# Reading a Minibinder Interface on a DUF664 Domain-Containing Protein

The target is a bacterial DUF664 domain-containing protein, and the binder is a minibinder of 66 residues. Everything below, structures and outcomes alike, is computed, not measured. Whether any of these designs really binds is unknown.

Target sequence: MLAIDDLRTLFRFNAWANDRTRRAVASLPEEKLYIDMKNSFGSIHGTLVHLVGAEDIWLQRLNGADPGVFMTPSAYATWNSVESKWMEVEAGHAAFIAAMPDGTLDRTLTFHNMKGELVSQKVWMALQHLVNHSTYHRGQVTTLVRQAGGTPVGTDLILFYRQHGV

Starting design: MEKFSENYKFYKKLFKKLGVKDKESAFEFIYKFKKERKGGFSENYKKFKKEFPNITKDDLFLIKSI

Backbone model:
């Protein structure tokens, strides 16, 4: 079971990795974000909307929204709109993590999933999953940035630990 | 009363739009999508649009997030 300080460290990592990912994406001409890369979410843009959307829906659930509002590519059609929403969501997670009362990690979060099922999830598991899920999709974005002719950046967890004296 | 509860206005609207009337039909739709999701997003959208003419790209995007 992860301690609260371990999860706080993981969320600092997540923000650090997201910042590096945003910089890599911003270095591309914006039209490159919409090229059909024949991947699961279609393009760099689609992959980013999914990545940010997952961080966003978990924040909504943690704050008691059910059902939450899911991000869609048409609602966040530009890089500026994706980047702005990403910064907002990231600030929301930072605030949640900073303000968590004792015992929050062991509490059960209950919500309806996309299939309409009522599910229960321990808060610490949801938070750990969020960082893991974003790491998975940042890996996809890194590859897509390279394939689009950009310069990918390293976002490995161990790089973060080394840079921050852990 | 396990169909679409009041708390699922968004999902209820989506599945109703696609012709999915209840939870079991929704699971059949998702299973079919999972079974047929080879290729990229555009190929999958074209395929599902033939079976579900009212599906939008945003609809399929959201279903993939399951």
């Amino acid at each position: 079971m992860l301690a609260i300080d371990d999860l706080r460290t993981l969320f600092r990592f997540n923000a650090w990795a997201n910042d590096r990912t945003r910089r890599a994406v911003a270095s591309l001409p914006e039209e490159k974000l919409y090229i059909d890369m024949k991947n699961s979410f279609g393009s760099i843009h689609g992959t980013l909307v999914h990545l940010v959307g997952a961080e966003d829906i978990w924040l909504q659930r943690l704050n008691g929204a059910d059902p939450g509002v899911f991000m869609t590519p048409s609602a966040y059609a530009t890089w500026n709109s994706v980047e702005s929403k990403w910064m907002e969501v990231e600030a929301g997670h930072a605030a949640f993590i900073a303000a968590m009362p004792d015992g929050t990690l062991d509490r059960t979060l209950t919500f309806h999933n996309m299939k309409g099922e009522l599910v229960s999830q321990k808060v610490w598991m949801a938070l750990q999953h969020l960082v893991n899920h974003s790491t998975y999709h940042r890996g996809q974005v890194t590859t897509l940035v390279r394939q689009a002719g950009g310069t990918p950046v390293g976002t490995d967890l161990i790089l973060f630990y080394r840079q921050h004296g852990v | 009363m396990e169909k679409f509860s009041e708390n699922y206005k968004f999902y209820k609207k989506l599945f109703k739009k696609l012709g999915v009337k209840d939870k079991e039909s929704a699971f059949e739709f998702i299973y079919k999508f999972k079974k047929e999701r080879k290729g990229g997003f555009s190929e999958n959208y074209k395929k599902f649009k033939k079976e579900f003419p009212n599906i939008t790209k945003d609809d399929l995007f959201l279903i993939k997030s399951i």

In its modelled pose, the starting design puts two helices to work. On helix 4, the binder's Phe61 packs against the target's Phe41, Gly46, Val49, His50 and Pro73, while Leu62 rests on the target's Phe70 and Thr72. Nearby, the binder's Asp58 hydrogen-bonds to Thr72 and Ser74, and its Ser65 to His50. On helix 1, the binder's Tyr8 and Tyr11 cover a second patch: the target's Phe70, His112, Met114 and Gly116.

Each design below is compared with the reference, the best design so far. Its substitutions are carried forward only if it becomes the new reference. Try to answer each question before reading on.

## 1. Tyrosine at 27, leucine at 41

The binder's Phe27, on helix 2, packs on the target's Lys115. Its Phe41, on helix 3, packs on the target's Phe41 and Gly42 and shares a backbone-to-backbone hydrogen bond with Asn39. Comment on whether tyrosine in place of Phe27, together with leucine in place of Phe41, favours or disfavours binding to the target.

Prediction: the pair disfavours binding, and the reference stays as it was. Tyr27 only grazes Lys115 and Glu117, while Leu41 keeps all the contacts listed for Phe41. The binder's Lys64 also loses its hydrogen bond to the backbone of Ser40. The weaker packing at 27 may contribute, but the two substitutions are not separated.

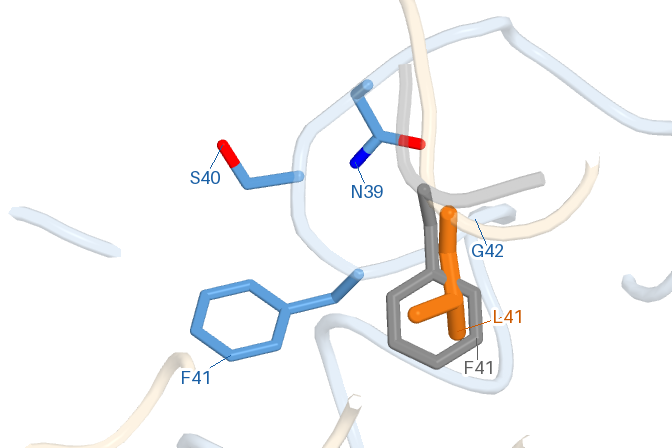
Leucine in place of the binder's Phe41 (old side chain gray, new one orange), near the target's Asn39, Ser40, Phe41 and Gly42 (blue). Dashes in these pictures mark polar contacts in a single prediction; the discussion ignores those that don't recur across predictions.

## 2. Isoleucine at 7

Asn7, on helix 1 of the binder, makes only slight contact with the target's Asp66, Pro67 and His112. Isoleucine in place of Asn7: keep or toss, binding-wise?

Prediction: either, as binding is about the same; the reference does not change. The binder shifts, and Ile7 packs on Lys115. Phe10 gains packing on His112 and Gly116, and Tyr11 a hydrogen bond to the backbone of Met114. Against that, the binder's Phe27, Leu62 and Ile66 each lose a contact. Gains and losses may roughly cancel.

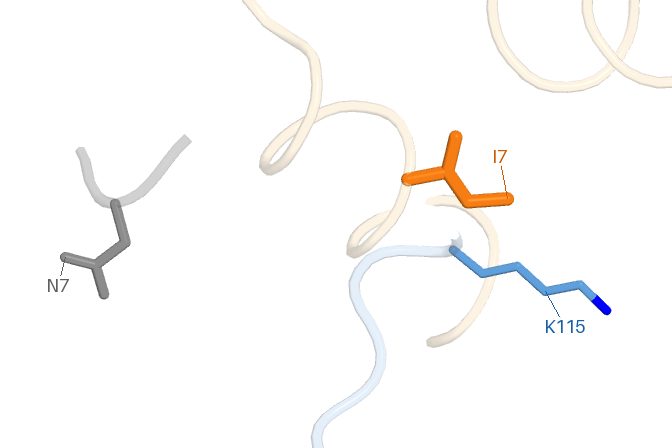
Isoleucine in place of the binder's Asn7, with the old binder laid onto the new pose and the target's Lys115 drawn.

## 3. Isoleucine at 64

Lys64, on helix 4 of the binder, hydrogen-bonds to the target's Ser40, both side chain and backbone, and packs on Ser40 and Phe41. Does isoleucine in place of Lys64 improve complementarity at the interface with the target?

Prediction: yes, binding improves, and this design becomes the reference. Ile64 gives up the hydrogen bonds but still packs on Phe41. The pose shifts: Tyr8 reaches Glu117 and Lys9 pairs backbone to backbone with Lys115, while Tyr11 loses Met114 and Phe27 loses Lys115. A likely reason is that an uncharged, greasy side chain suits the aromatic Phe41 better than lysine does.

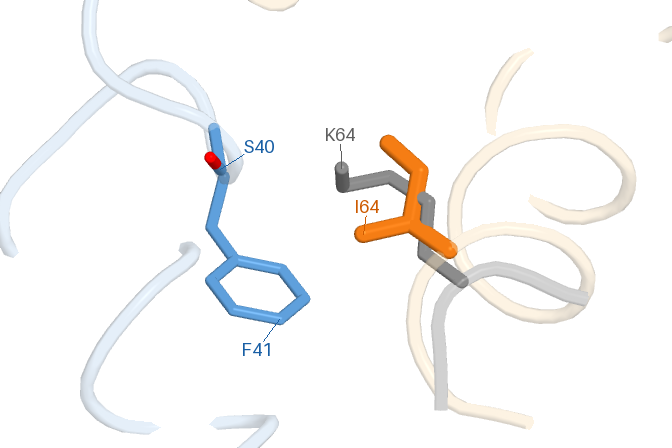
Isoleucine in place of the binder's Lys64, with the target's Ser40 and Phe41.

## 4. Arginine at 66

Ile66 lies in the loop at the binder's C-terminal end, packed on the target's Met114 and Lys115. Comment on whether arginine in place of Ile66 favours or disfavours binding to the target.

Prediction: it disfavours binding, so the reference keeps Ile66. Arg66 holds on to Met114 but not Lys115. The pose shifts again, and Tyr8 loses Lys115 and Glu117 while Lys9 loses its backbone pairing with Lys115; Asn7 gains packing on Lys115. Placing a positive charge near the target's own lysine probably hurts.

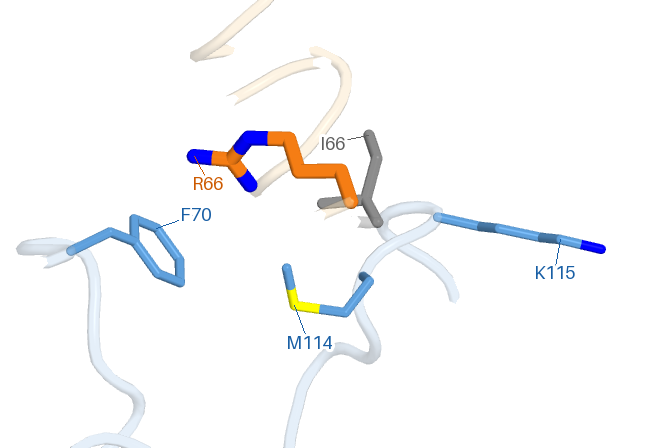
Arginine in place of the binder's Ile66, with the target's Phe70, Met114 and Lys115.

## 5. Isoleucine at 7, phenylalanine at 66

In the reference, Asn7 lightly touches the target's Lys115 and Gly116, and Ile66 packs on Met114 and Lys115. Isoleucine in place of Asn7 plus phenylalanine in place of Ile66: keep or toss, binding-wise?

Prediction: keep; binding improves, and both substitutions enter the reference. Ile7 now packs on Met114, and Phe66 on Ile57 and Phe70. As the pose shifts, Phe4 settles on Arg61, Gly64 and Ala65, though Tyr8 loses Glu117 and Lys9 its pairing with Lys115. The added nonpolar contact probably helps, but the design cannot say which substitution matters more.

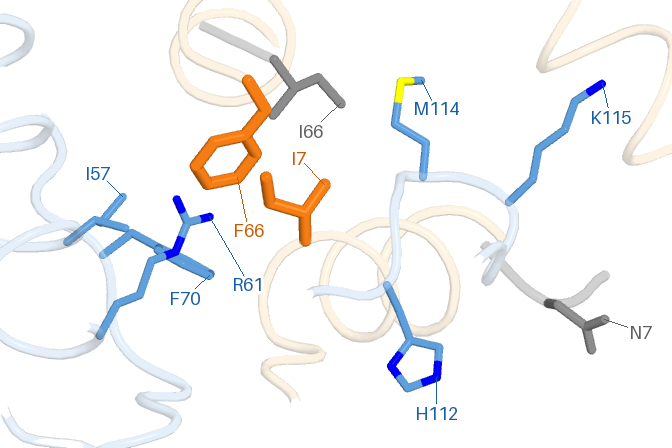
Phenylalanine in place of the binder's Ile66 and isoleucine in place of Asn7, with the target's Ile57, Arg61, Phe70, His112, Met114 and Lys115.

## 6. Glutamate at 1, tyrosine at 58

The binder's Met1 packs on the target's Thr108. Its Asp58, on helix 4, hydrogen-bonds to Thr72 and Ser74, including the backbone of Ser74, and packs on Thr72. Does glutamate in place of Met1, with tyrosine in place of Asp58, improve complementarity at the interface with the target?

Prediction: no, binding worsens by a large margin, and the reference is kept. The binder is modelled in a different place altogether: Tyr58 hydrogen-bonds to the backbone of Arg12 and packs on Ala15 and Trp16, while Glu1 has no lasting contact. Losing the acid's hydrogen bonds at 58 may loosen the original pose, but the two changes come together.

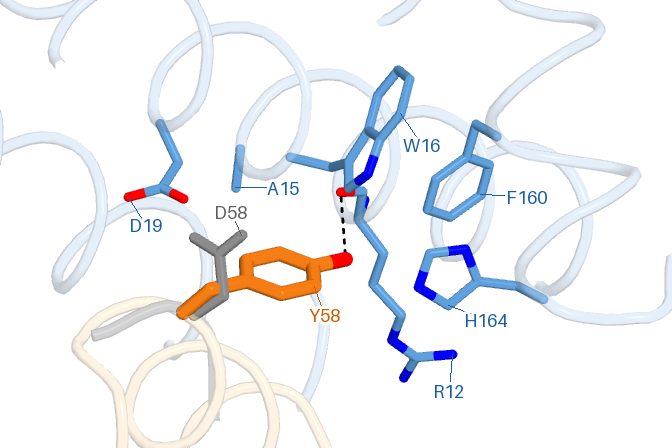
Tyrosine in place of the binder's Asp58, with the old binder laid onto the new pose and the target's Arg12, Ala15, Trp16, Asp19, Phe160 and His164.

## 7. Methionine at 6, serine at 58

Glu6, on helix 1 of the binder, forms a salt bridge with the target's Arg61 and packs on Phe70, although it also sits near the like-charged Asp66. Asp58 makes the hydrogen bonds to Thr72 and Ser74 already described. Comment on whether methionine in place of Glu6, with serine in place of Asp58, favours or disfavours binding to the target.

Prediction: the pair disfavours binding, and neither change is carried forward. Met6 packs on Ile57, Pro67 and Phe70 but cannot form the salt bridge; Ser58 has only faint contact with Thr72 and Ser74. Lost polar and charged contacts are a plausible cause, with the share of each position unknown.

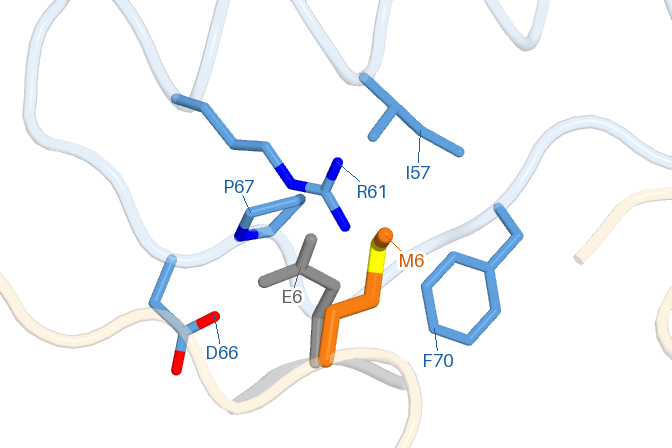
Methionine in place of the binder's Glu6, with the target's Ile57, Arg61, Asp66, Pro67 and Phe70.

## 8. Lysine at 25

Ser25, on helix 2 of the binder, has no lasting contact with the target. Lysine in place of Ser25: keep or toss, binding-wise?

Prediction: either. Binding is about the same, and the reference keeps its serine. Lys25 finds no lasting contact either, which fits the lack of effect.

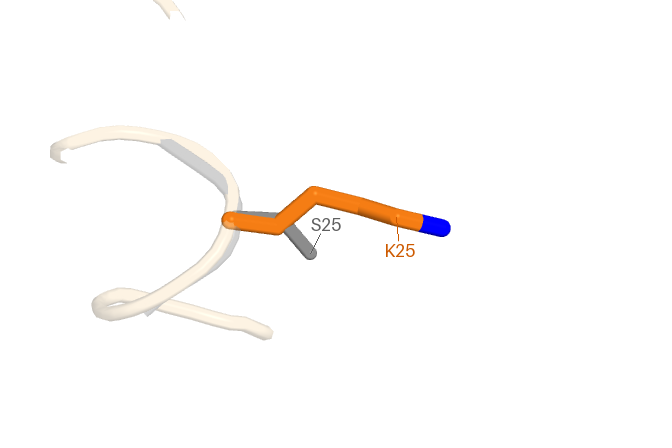
Lysine in place of the binder's Ser25, with no target residue close enough to be drawn.

## 9. Asparagine at 62

Leu62, on helix 4 of the binder, packs on the target's Phe70 and Thr72. Does asparagine in place of Leu62 improve complementarity at the interface with the target?

Prediction: no, binding worsens greatly, and the reference keeps Leu62. Asn62 does hydrogen-bond to the backbone of Phe70 and still packs on that residue, but it loses Thr72. The pose shifts, Phe66 moves onto Gly68 and Val69, and Phe4 comes away from Arg61, Gly64 and Ala65. A polar side chain is probably a poor substitute for leucine against Phe70.

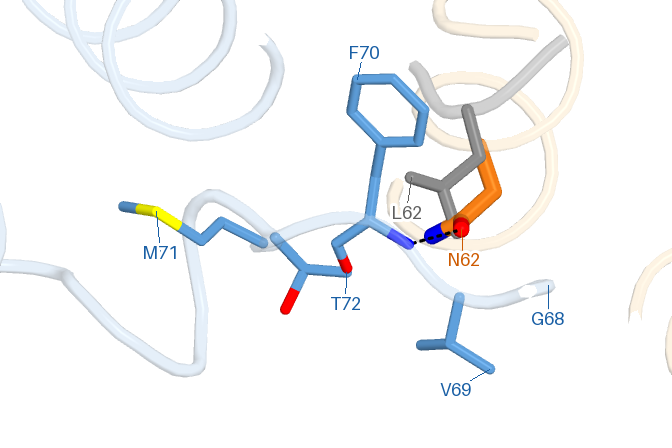
Asparagine in place of the binder's Leu62, with the target's Gly68, Val69, Phe70, Met71 and Thr72.

## 10. Phenylalanine at 31

Tyr31, on helix 2 of the binder, packs on the target's Met114. Comment on whether phenylalanine in place of Tyr31 favours or disfavours binding to the target.

Prediction: it does neither to any clear degree, and the reference is unchanged. Phe31 packs on Met114 and also on Lys115. Both side chains are aromatic, and the hydroxyl group makes no listed hydrogen bond to the target, so its loss probably costs little.

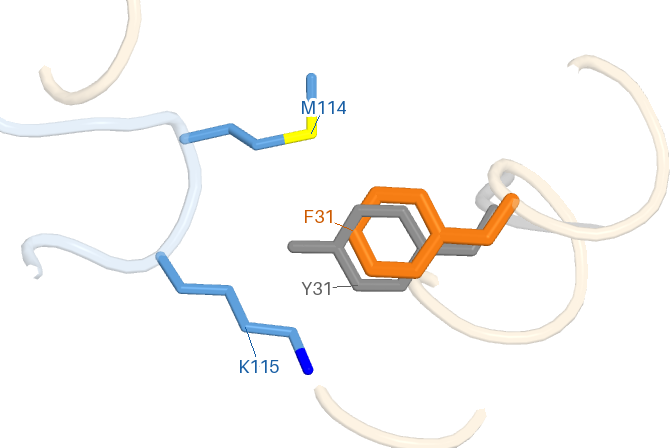
Phenylalanine in place of the binder's Tyr31, with the target's Met114 and Lys115.

## 11. Lysine at 2, tyrosine at 4

The binder's Glu2 lightly touches the target's Gly64 and Thr110. Phe4, in the same loop, packs on Arg61, Gly64, Ala65, Asp66, Leu109 and Phe111, and pairs backbone to backbone with Thr110 and His112. Lysine in place of Glu2 plus tyrosine in place of Phe4: keep or toss, binding-wise?

Prediction: either; binding is about the same, and the reference stays. Lys2 has no lasting contact. Tyr4 keeps every contact of Phe4 and adds a hydrogen bond to the backbone of Arg61. Keeping the aromatic ring probably preserves the packing, though the extra hydrogen bond brings no visible gain.

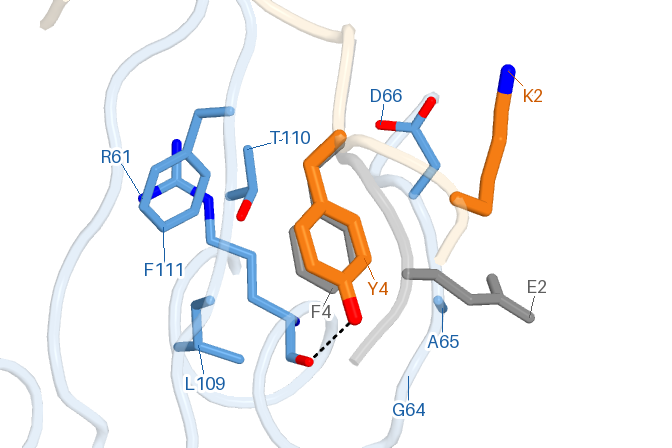
Tyrosine in place of the binder's Phe4 and lysine in place of Glu2, with the target's Arg61, Gly64, Ala65, Asp66, Leu109, Thr110 and Phe111.

## 12. Leucine at 64

The binder's Ile64, carried in the reference, packs on the target's Phe41. Does leucine in place of Ile64 improve complementarity at the interface with the target?

Prediction: no, binding is about the same, and Ile64 remains. Leu64 packs on Phe41 too. The two side chains are similar in size and equally nonpolar, which probably explains the tie.

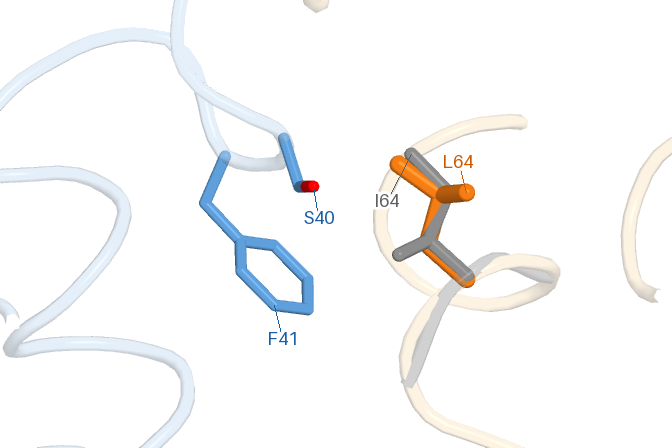
Leucine in place of the binder's Ile64, with the target's Ser40 and Phe41.

## 13. Aspartate at 6

The binder's Glu6 holds its salt bridge with the target's Arg61, packs on Phe70, and uses its own backbone to hydrogen-bond to Asp66. Comment on whether aspartate in place of Glu6 favours or disfavours binding to the target.

Prediction: it favours binding, and Asp6 joins the reference. The salt bridge, the backbone hydrogen bond and the packing on Phe70 all remain, as does the nearby like charge of Asp66. Asp6 adds packing on Pro67, and Tyr8 gains His112. The shorter acid may simply fit better, but these small differences do not fully explain the improvement.

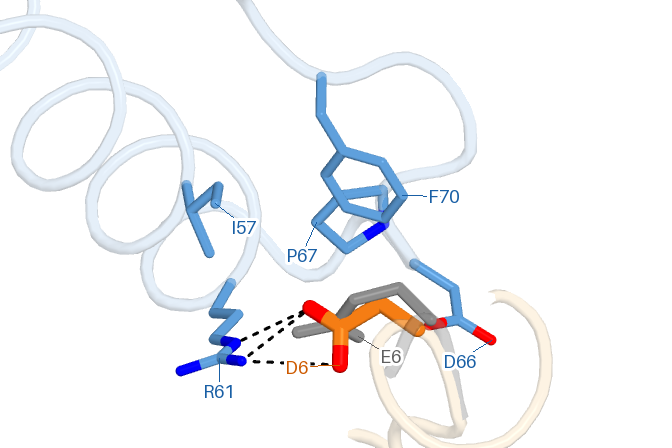
Aspartate in place of the binder's Glu6, with the target's Ile57, Arg61, Asp66, Pro67 and Phe70.

## 14. Asparagine at 2

Glu2, in the binder's first loop, still has only light contact with the target's Gly64 and Thr110. Asparagine in place of Glu2: keep or toss, binding-wise?

Prediction: either. Binding is about the same, so the reference keeps Glu2. Residue 2 now pairs backbone to backbone with Thr110, yet no benefit follows, and the contacts do not show why.

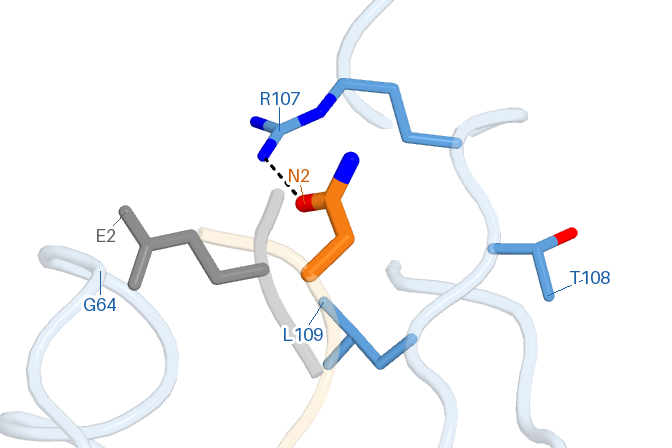
Asparagine in place of the binder's Glu2, with the target's Gly64, Arg107, Thr108 and Leu109.

## 15. Leucine at 42

Ser42, on helix 3 of the binder, brushes the target's Asp36. Does leucine in place of Ser42 improve complementarity at the interface with the target?

Prediction: no, binding is about the same, and Ser42 stays. Leu42 packs on Asp36, but a nonpolar side chain probably gains little from a charged partner.

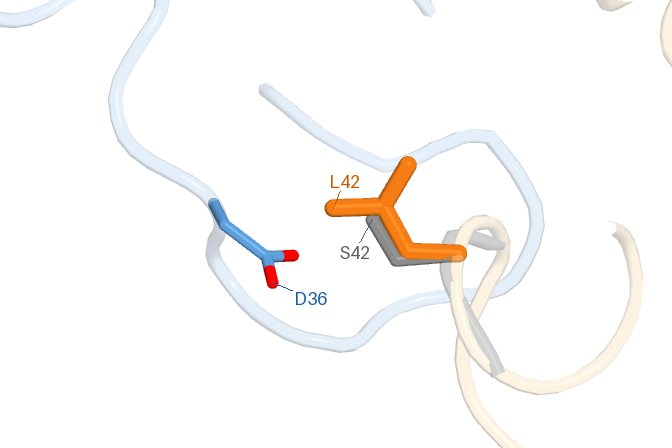
Leucine in place of the binder's Ser42, with the target's Asp36.

## 16. Leucine at 64, with aspartate at 6

The substitution from design 12 returns, now in a reference that carries Asp6. Ile64 again packs on the target's Phe41. Comment on whether leucine in place of Ile64 favours or disfavours binding to the target.

Prediction: it does neither; binding is about the same, and the reference stands. Leu64 packs on Phe41 just as before, so the likely reason is again the close match in size and polarity.

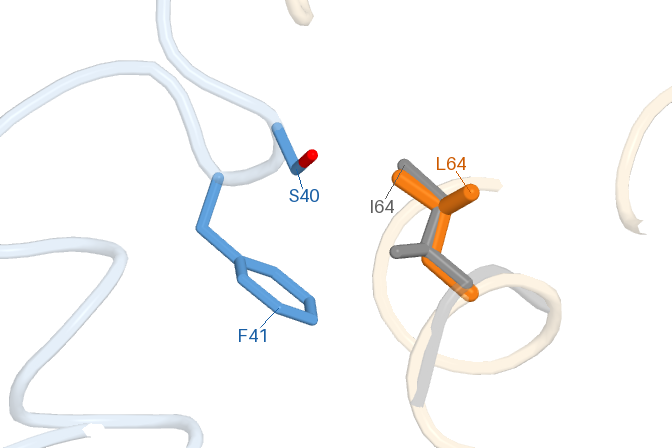
Leucine in place of the binder's Ile64, with the target's Ser40 and Phe41, in the reference carrying Asp6.

## The best design

The best design is the reference from design 13. It carries four substitutions: aspartate in place of Glu6, isoleucine in place of Asn7, isoleucine in place of Lys64 and phenylalanine in place of Ile66. It is predicted to bind far better than the starting design, and its modelled interface is a confident one.

Final design: MEKFSDIYKFYKKLFKKLGVKDKESAFEFIYKFKKERKGGFSENYKKFKKEFPNITKDDLFLIISF

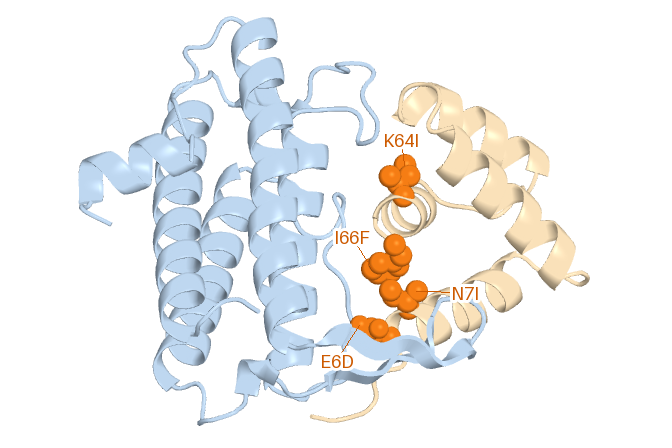
The whole final complex, with the target in pale blue, the binder in pale orange, and the side chains that differ from the start as orange spheres.

## What this target wants from a binder

The predictions favour a nonpolar helix 4 with a polar anchor. Position 62 wants leucine against the target's Phe70 and Thr72; asparagine there is costly even with a new hydrogen bond. Position 64 wants a nonpolar side chain against Phe41, and isoleucine and leucine serve equally well. Position 58 seems to want aspartate for Thr72 and Ser74, although both replacements were tried only alongside other changes. Phe61 and Ser65 make central contacts but were never varied, so their importance is only inferred.

On helix 1, position 6 favours a short acid facing Arg61. Methionine there goes with a loss, but only in company with a change at 58. Near Met114 and Phe70, isoleucine at 7 and phenylalanine at 66 help as a pair; isoleucine at 7 made no difference alone in the starting design, and arginine at 66 hurts.

Aromatic side chains suit positions 4 and 31, where phenylalanine and tyrosine appear interchangeable, although at 4 the swap came with a change at 2. Keeping phenylalanine at 27 and 41 is the cautious choice, since their joint replacement does worse. Positions 2, 25 and 42 tolerate change without clear benefit.

What to avoid, then, is polarity against Phe70, positive charge beside Lys115, and the assumption that one more contact always means stronger predicted binding.